# Redesigning an antibody Fv against a UPF0175 family protein

The target is a UPF0175 family protein from Ilyomonas limi.

Target sequence: MMLVIEDSFITASGYTEQELKLEIAVMLFEKEKLSLRKAAALAGMHWLYFMKELDKREIALHYDESLL

Starting Fv, with each chain numbered sequentially: VH: QVQLPESGPRLVKPSETLSLTCSVSGEPIINTIYIFTWIRQHPGKGLEWIGNIYKNGRTLYSPSLKTRLTISIDTSKNQFYLRLNSATAADTAVYYCARYSYRIGSRGNIVSASAVWGQGTTVTVSS VL: DIVMTQSPLSLPVTPGEPASISCRSSQSYLDSNGYSSVDWYLQKPGQSPQLLIYLTDNRASGVPDRFSGSGSGTYFTLKISRVEAEDVGVYYCMQLTPDSYTFGQGTKVEIK

Structure prediction before any mutation:
Amino acid sequence: MMLVIEDSFITASGYTEQELKLEIAVMLFEKEKLSLRKAAALAGMHWLYFMKELDKREIALHYDESLL
Amino acid sequence: QVQLPESGPRLVKPSETLSLTCSVSGEPIINTIYIFTWIRQHPGKGLEWIGNIYKNGRTLYSPSLKTRLTISIDTSKNQFYLRLNSATAADTAVYYCARYSYRIGSRGNIVSASAVWGQGTTVTVSS
Amino acid sequence: DIVMTQSPLSLPVTPGEPASISCRSSQSYLDSNGYSSVDWYLQKPGQSPQLLIYLTDNRASGVPDRFSGSGSGTYFTLKISRVEAEDVGVYYCMQLTPDSYTFGQGTKVEIK
């Protein structure tokens, strides 16, 4: 199953497609629905870079090796 | 000073398994993410990433080597290992091990990073 | 299957002058928001590689501030503001993706 969002809504939001995927990944991570590694993969980035993005948003992360 | 000497046979016959050990000296630092890595360099060529392993045993392998590759870790001995099955002359290279260290601040943010590499060991695959 | 292409492959320099090395990915894992995904390494003659820049624009511990990194999307740059004699060697970029790491082919920096 695949989620499809029409371009007109993405354009109206002012996000690029990748920016929207990042926002969704951050939300799912913060709600504890995805692990760090899976949320980063959804956003299309290495989990180290995803940690950098969380830091920019001031989202705390208690790292341990289970998050990978 | 942290050191990462590589060890293992320097000469491997074709079709045999290339096996290396990386010994990590020094004590782990708390609030630090470690990534243990194998990299190789063919004669006169650039660097090629082989794979990573974490303390929990999770691995990530180069797609080109994945079918022949096993990386493992023994945290009680502070060692991690490379096994490359069915060796060929194309596997002749200098093999490096490395440890990436990412220091974590109070919010779980990365505050600094460093890497330590071994000196490298030449492995020749030849009859 | 990511290919990282460095330019130039050979860079003769005069000490005291700036230098710039570029690295281009065949595939972007970041888009127009500027978030970056490469590391930079230096391999001095006869030595193991050393980390210079991580996560595109962060200097690794102990790396002089004359080294800086930048970039986003598919294009990344390492700059040396004033080259010193000890900066000679081969520079590599490496892209980090969720599935693999990929080195560029290297840029040899040498004194002319």

Every structure and binding outcome here comes from computation rather than experiment.

## Design 1: Heavy-chain 55, light-chain 31

Heavy-chain p.Lys55Arg + light-chain p.Asp31Ser scores about level with the starting Fv, our first reference. Lys55 in CDR-H2 rests against target Glu65, and arginine adds a salt bridge there without evident benefit. Position 31 in CDR-L1 makes no lasting contact in either form. Neither replacement is kept.

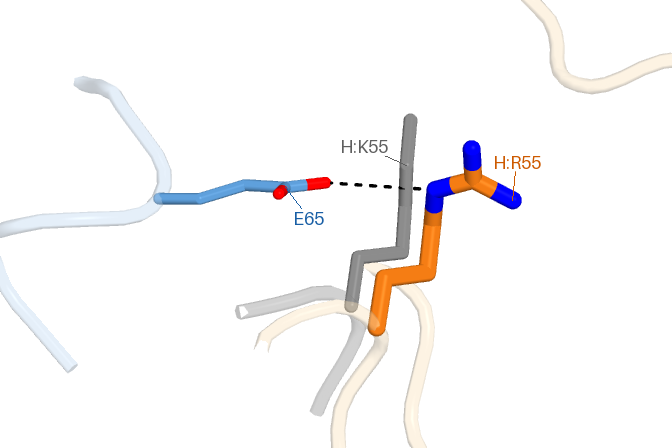
Heavy-chain p.Lys55Arg beside target Glu65, with the old side chain gray, the new one orange and target residues blue. Each close-up shows one of several predicted models, with close polar atoms joined by dashes; the text follows the consensus of the predictions, so the two can differ.

## Design 2: Heavy-chain 102, 107 and 109

Heavy-chain p.Tyr102Phe + p.Arg107Glu + p.Asn109Tyr is predicted to weaken binding sharply. In the reference's CDR-H3, Tyr102 lies against target Leu48, Asn109 meets target Asp55, and Arg107 forms a salt bridge with that aspartate. Glutamate at 107 could turn attraction into repulsion, but the new complex is too uncertain to read. The reference stands.

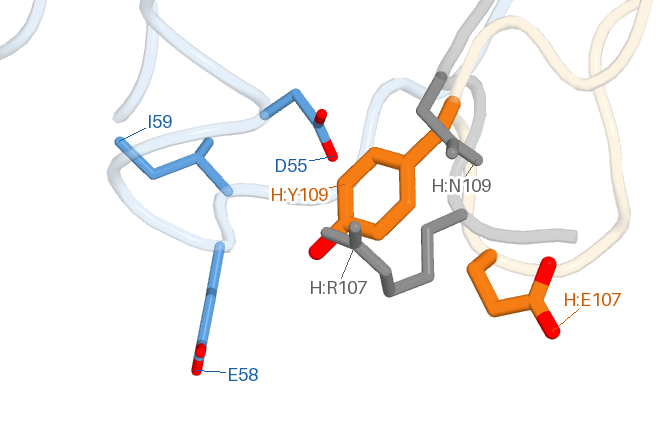
Heavy-chain p.Arg107Glu + p.Asn109Tyr with target Asp55, Glu58 and Ile59.

## Design 3: Heavy-chain 54

With heavy-chain p.Tyr54Glu, the modelled interaction gets stronger. The CDR-H2 tyrosine hydrogen-bonds to target Trp47 and leans on both it and Leu68. Glutamate trades those contacts for a salt bridge with target Arg37, while heavy-chain Lys55 loses touch with target Glu65. Heavy-chain Arg58 also sits near Arg37, so an acid may relieve the crowding of positive charges. This becomes the reference.

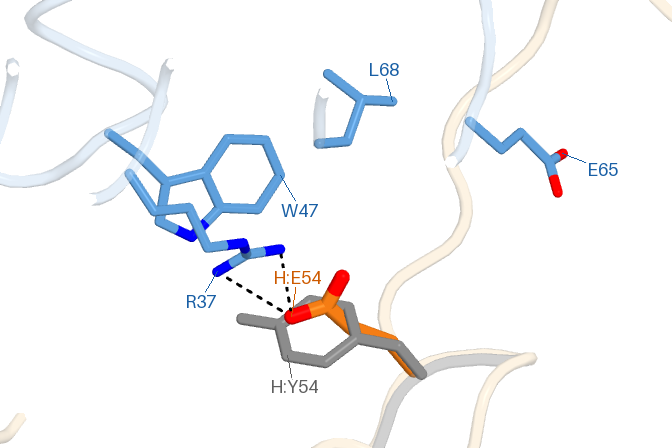
Heavy-chain p.Tyr54Glu with target Arg37, Trp47, Glu65 and Leu68.

## Design 4: Light-chain 55 and 57

Light-chain p.Leu55Phe + p.Asp57Arg scores far below the reference and is dropped. In CDR-L2, Leu55 nestles against target Leu48, Tyr49 and Lys52, while Asp57 pairs with the lysine's charge. A bulky ring might crowd this patch and arginine might repel the lysine, though no reliable binding geometry emerges to test either idea.

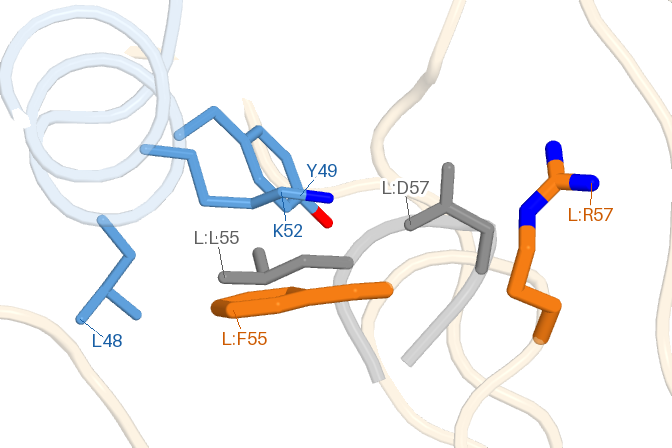
Light-chain p.Leu55Phe + p.Asp57Arg with target Leu48, Tyr49 and Lys52.

## Design 5: Heavy-chain 58 and 108, light-chain 30

Heavy-chain p.Arg58Lys + p.Gly108Thr + light-chain p.Leu30Trp is predicted to bind much more weakly. Lys58 keeps a positive charge near target Arg37 but lacks arginine's hydrogen bond to the target's Leu68 backbone. Thr108 hydrogen-bonds to the backbone of target Leu61, and Trp30 reaches target Gly44. Meanwhile, light-chain Tyr35 loses hydrogen bonds to the backbone of target Gln18 and Glu19. The losses may outweigh the gains, and all three replacements are discarded.

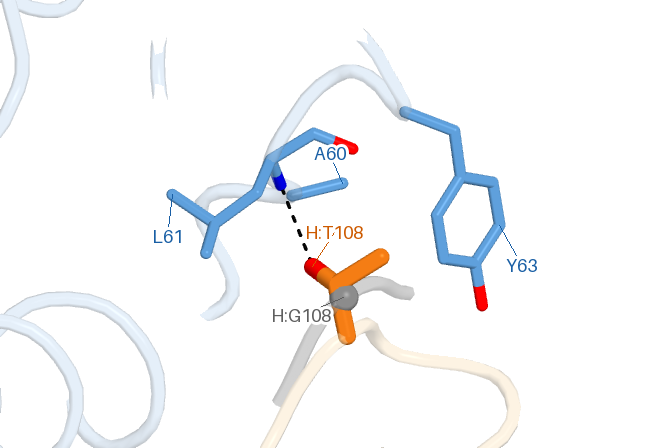
Heavy-chain p.Gly108Thr with target Ala60, Leu61 and Tyr63.

## Design 6: Light-chain 98

Light-chain p.Pro98Gln leaves predicted binding essentially unchanged. Both residues sit against target Gly44 and Met45, suggesting that this CDR-L3 position does not need proline's rigid ring. The reference keeps its proline.

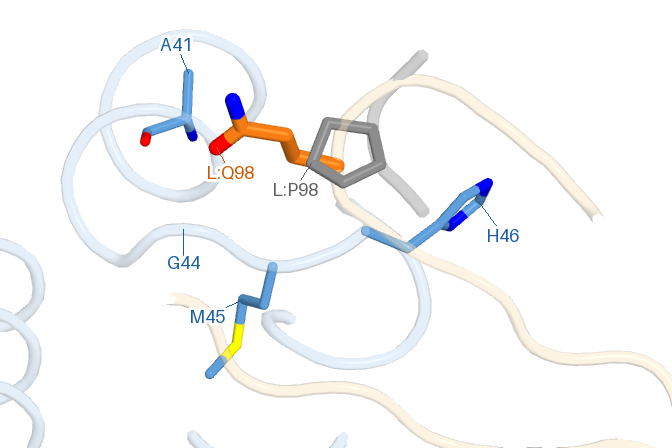
Light-chain p.Pro98Gln with target Ala41, Gly44, Met45 and His46.

## Design 7: Light-chain 29

Light-chain p.Tyr29His scores on a par with the reference and is not adopted. The CDR-L1 tyrosine hydrogen-bonds to the backbone of target Gly44, whereas the shorter histidine makes no stable contact. That bond appears dispensable.

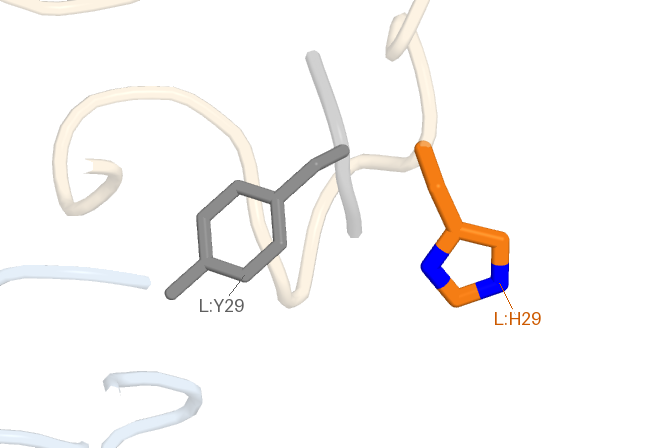
Light-chain p.Tyr29His, with the old binder overlaid on the new pose and no target residue near enough to draw.

## Design 8: Heavy-chain 107, light-chain 58

Heavy-chain p.Arg107Phe + light-chain p.Asn58Trp is predicted to diminish binding greatly. Phe107 retains the backbone hydrogen bond with target Leu61 but cannot form a salt bridge with target Asp55. Trp58 presses against target Lys52, which asparagine only grazes. Either the lost charge or the added bulk could be responsible, and the pair is set aside.

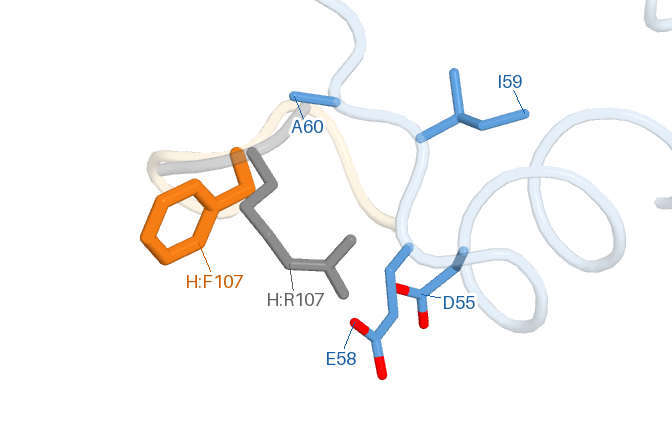
Heavy-chain p.Arg107Phe with target Asp55, Glu58, Ile59 and Ala60.

## Design 9: Heavy-chain 108 and 109, light-chain 98

The modelled interaction gets far weaker with heavy-chain p.Gly108Glu + p.Asn109Leu + light-chain p.Pro98Tyr. Leu109 spreads onto target Met51, Leu54 and Leu61, and Tyr98 adds target Ala41, but Glu108 brings an acid close to target Asp55. Heavy-chain Arg107 loses both its salt bridge and its backbone hydrogen bond, and light-chain Tyr35 loses its bond to target Glu19. The extra packing may come at the cost of CDR-H3's fit. Nothing carries forward.

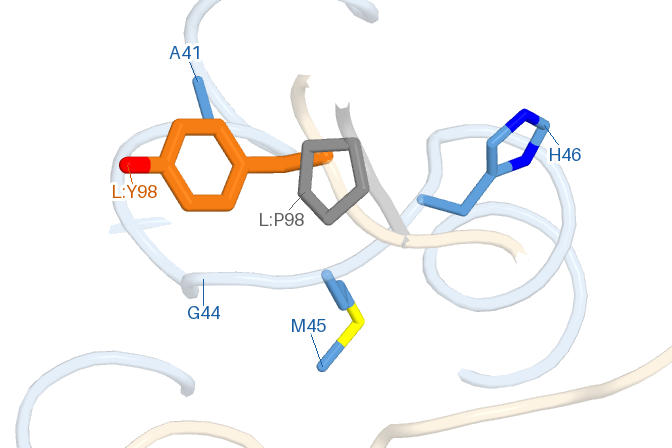
Light-chain p.Pro98Tyr with target Ala41, Gly44, Met45 and His46.

## Design 10: Heavy-chain 106 and 108, light-chain 96

Heavy-chain p.Ser106Tyr + p.Gly108Phe + light-chain p.Leu96Met scores below the reference, which stays. Phe108 reaches target Leu36, Met51, Leu61, Tyr63 and Leu68, far more than glycine does. Tyr106 skims target Leu61, and Met96 extends from target His46 to Leu48. However, the backbone bond between heavy-chain Arg107 and target Leu61 disappears, as does light-chain Tyr35's bond to target Glu19. Again, added bulk may displace useful polar contacts.

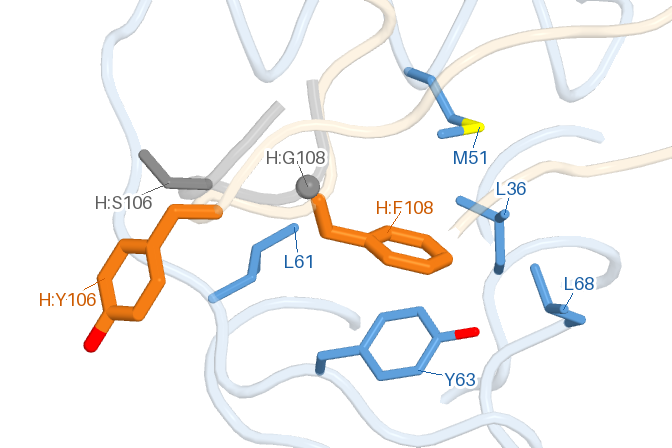
Heavy-chain p.Gly108Phe + p.Ser106Tyr with target Leu36, Met51, Leu61, Tyr63 and Leu68.

## Design 11: Light-chain 57

Light-chain p.Asp57Phe is predicted to weaken binding severely. The salt bridge with target Lys52 vanishes, and phenylalanine finds no steady partner. Light-chain Tyr35 also lets go of target Gln18 and Glu19. This lone replacement suggests that Asp57 helps seat the light chain beyond its own contact, and the aspartate stays.

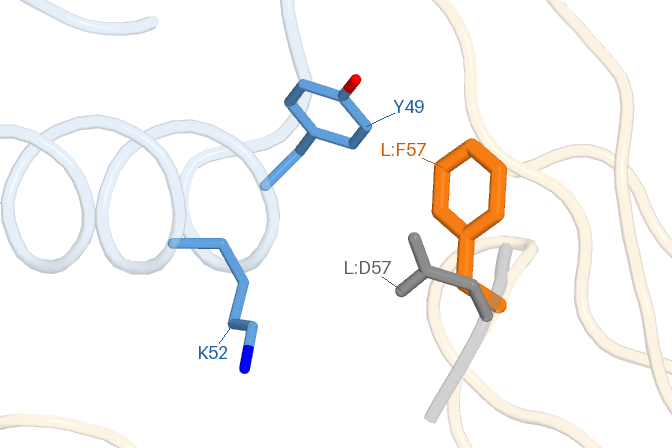
Light-chain p.Asp57Phe with target Tyr49 and Lys52.

## Design 12: Light-chain 58 and 98

Light-chain p.Asn58Asp + p.Pro98Gln is predicted to boost binding. Aspartate is about the size of asparagine, but its charge turns a glancing contact with target Lys52 into a salt bridge alongside that of light-chain Asp57. Gln98 keeps proline's contacts and was neutral alone in design 6, so Asp58 is the likely source of the gain. Both enter the reference.

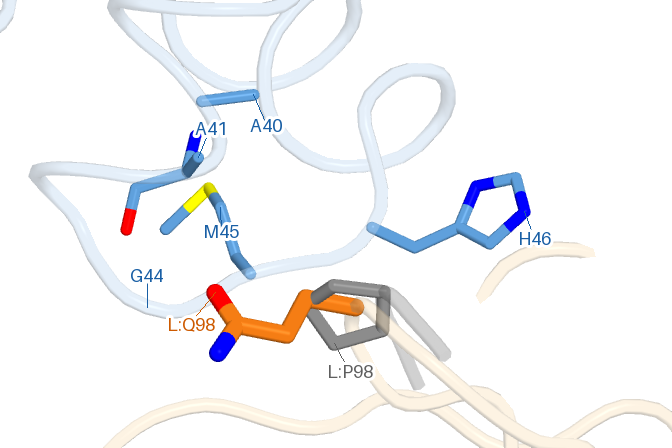
Light-chain p.Pro98Gln with target Ala40, Ala41, Gly44, Met45 and His46.

## Design 13: Heavy-chain 31, light-chain 34

Heavy-chain p.Asn31Asp + light-chain p.Gly34Glu makes little difference to predicted binding. Position 31 in CDR-H1 only brushes target Tyr63 in either form. Glu34 in CDR-L1 gains a hydrogen bond to target Gln18, but through its own backbone rather than its new charge. Neither is retained.

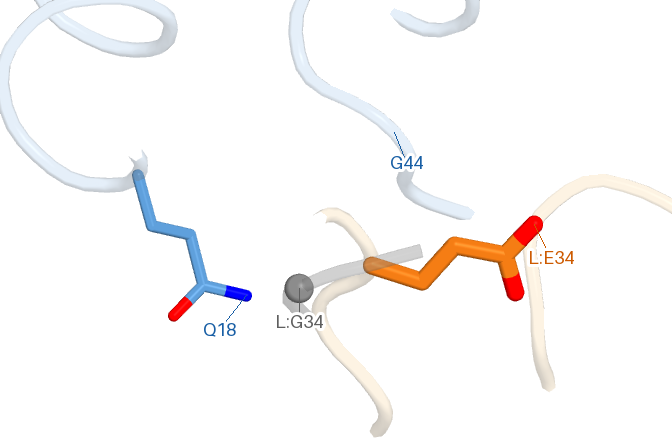
Light-chain p.Gly34Glu with target Gln18 and Gly44.

## Design 14: Heavy-chain 109, light-chain 34

Heavy-chain p.Asn109Arg + light-chain p.Gly34Gln scores about the same as the reference, which remains in place. Arg109 touches target Asp55 as asparagine does, and heavy-chain Arg107 loses its salt bridge there. Gln34 hydrogen-bonds through its backbone to target Gln18 and meets target Gly44. These changes may cancel, or that salt bridge may not always be essential.

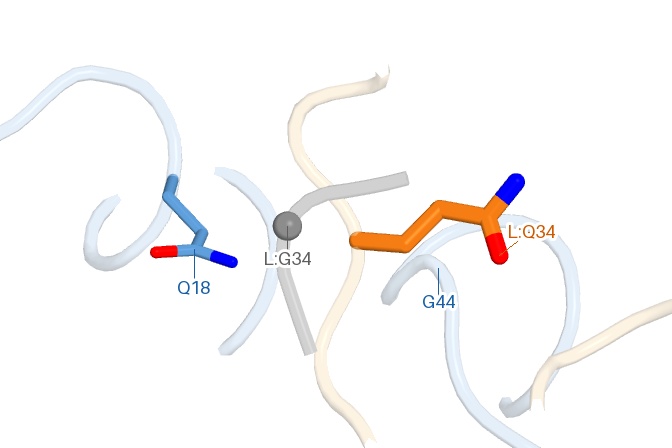
Light-chain p.Gly34Gln with target Gln18 and Gly44.

## Design 15: Heavy-chain 102 and 109

Heavy-chain p.Tyr102Phe + p.Asn109Phe is predicted to bind more weakly and is not kept. Phe102 preserves the contact with target Leu48. Phe109 lies against target Asp55 and now Ile59, while heavy-chain Arg107 again loses its salt bridge. A nonpolar ring may be a poor neighbor for the aspartate, although the missing hydroxyl at 102 could also matter.

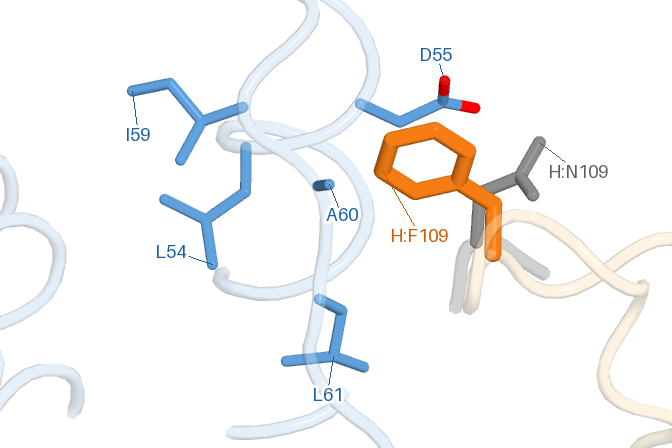
Heavy-chain p.Asn109Phe with target Leu54, Asp55, Ile59, Ala60 and Leu61.

## Design 16: Heavy-chain 30 and 104, light-chain 36

Heavy-chain p.Ile30Thr + p.Ile104Leu + light-chain p.Ser36Ile is predicted to bind more tightly. Their own contacts do not explain why: position 30 remains out of steady contact, 104 still lies against target Tyr63, and 36 still only grazes target Tyr49. Heavy-chain Asn109 does gain a hydrogen bond to target Asp55, perhaps through a small shift in CDR-H3. All three join the reference.

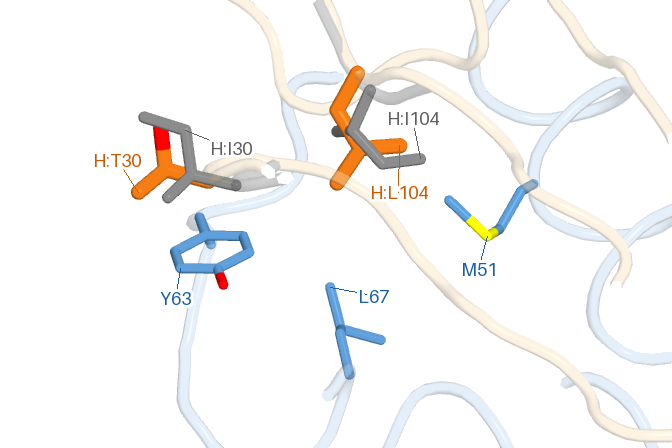
Heavy-chain p.Ile104Leu + p.Ile30Thr with target Met51, Tyr63 and Leu67.

## Design 17: Light-chain 36 and 58

Light-chain p.Ile36Ser + p.Asp58Asn scores below the reference, so both reversions are rejected. Position 36 keeps its faint contact with target Tyr49, while Asn58 gives up the salt bridge with target Lys52. This agrees with design 12 on the value of the acid, though Ile36 may contribute too.

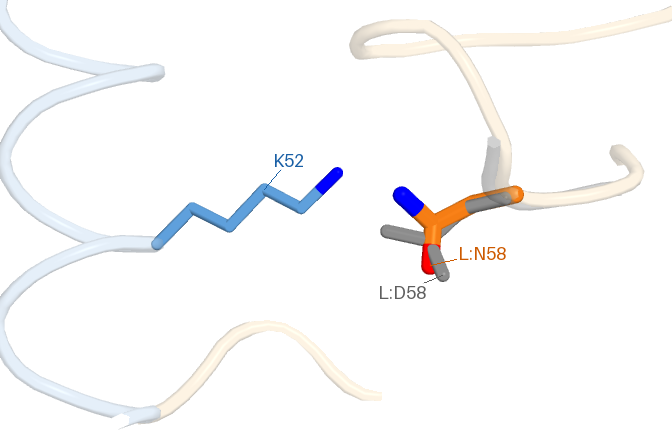
Light-chain p.Asp58Asn with target Lys52.

## The resulting Fv

Design 16 is the best overall, scoring far above the start with a confidently predicted interface. It carries heavy-chain p.Ile30Thr + p.Tyr54Glu + p.Ile104Leu and light-chain p.Ser36Ile + p.Asn58Asp + p.Pro98Gln.

Final sequence: VH: QVQLPESGPRLVKPSETLSLTCSVSGEPITNTIYIFTWIRQHPGKGLEWIGNIEKNGRTLYSPSLKTRLTISIDTSKNQFYLRLNSATAADTAVYYCARYSYRLGSRGNIVSASAVWGQGTTVTVSS VL: DIVMTQSPLSLPVTPGEPASISCRSSQSYLDSNGYISVDWYLQKPGQSPQLLIYLTDDRASGVPDRFSGSGSGTYFTLKISRVEAEDVGVYYCMQLTQDSYTFGQGTKVEIK

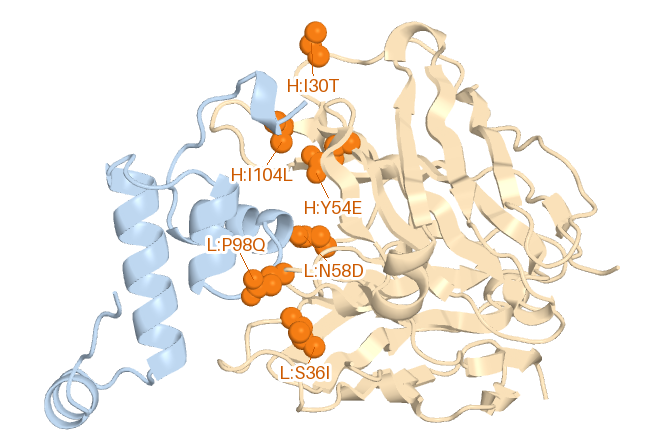
The whole final complex, with the target pale blue, the binder pale orange and side chains that differ from the start as orange spheres.

## What this target wants from a binder

Most clearly, the predictions favor acids facing the target's basic residues: heavy-chain Glu54 for Arg37, and light-chain Asp57 and probably Asp58 for Lys52. Around target Asp55, they favor keeping heavy-chain Arg107 and Asn109, a positive charge and a small hydrogen-bond donor.

Hydrophobic and aromatic side chains cover the rest of the modelled interface, though none is tested alone. Heavy-chain Ile33, Ile35, Tyr102, Leu104 and Ile110 span target Trp47, Leu48, Met51 and Tyr63. Light-chain Tyr35 and Leu55 flank target Tyr49, while light-chain Leu96 and Tyr101 meet target His46.

The predictions argue against removing the acids beside target Lys52, and less directly against crowding CDR-H3. Every design that replaces heavy-chain Arg107 or Gly108, or puts a large hydrophobic residue at 109, scores lower, though always with other replacements present. Extra contacts seem a poor trade when they disturb the hydrogen bonds that heavy-chain Arg107 and light-chain Tyr35 make to the target's backbone.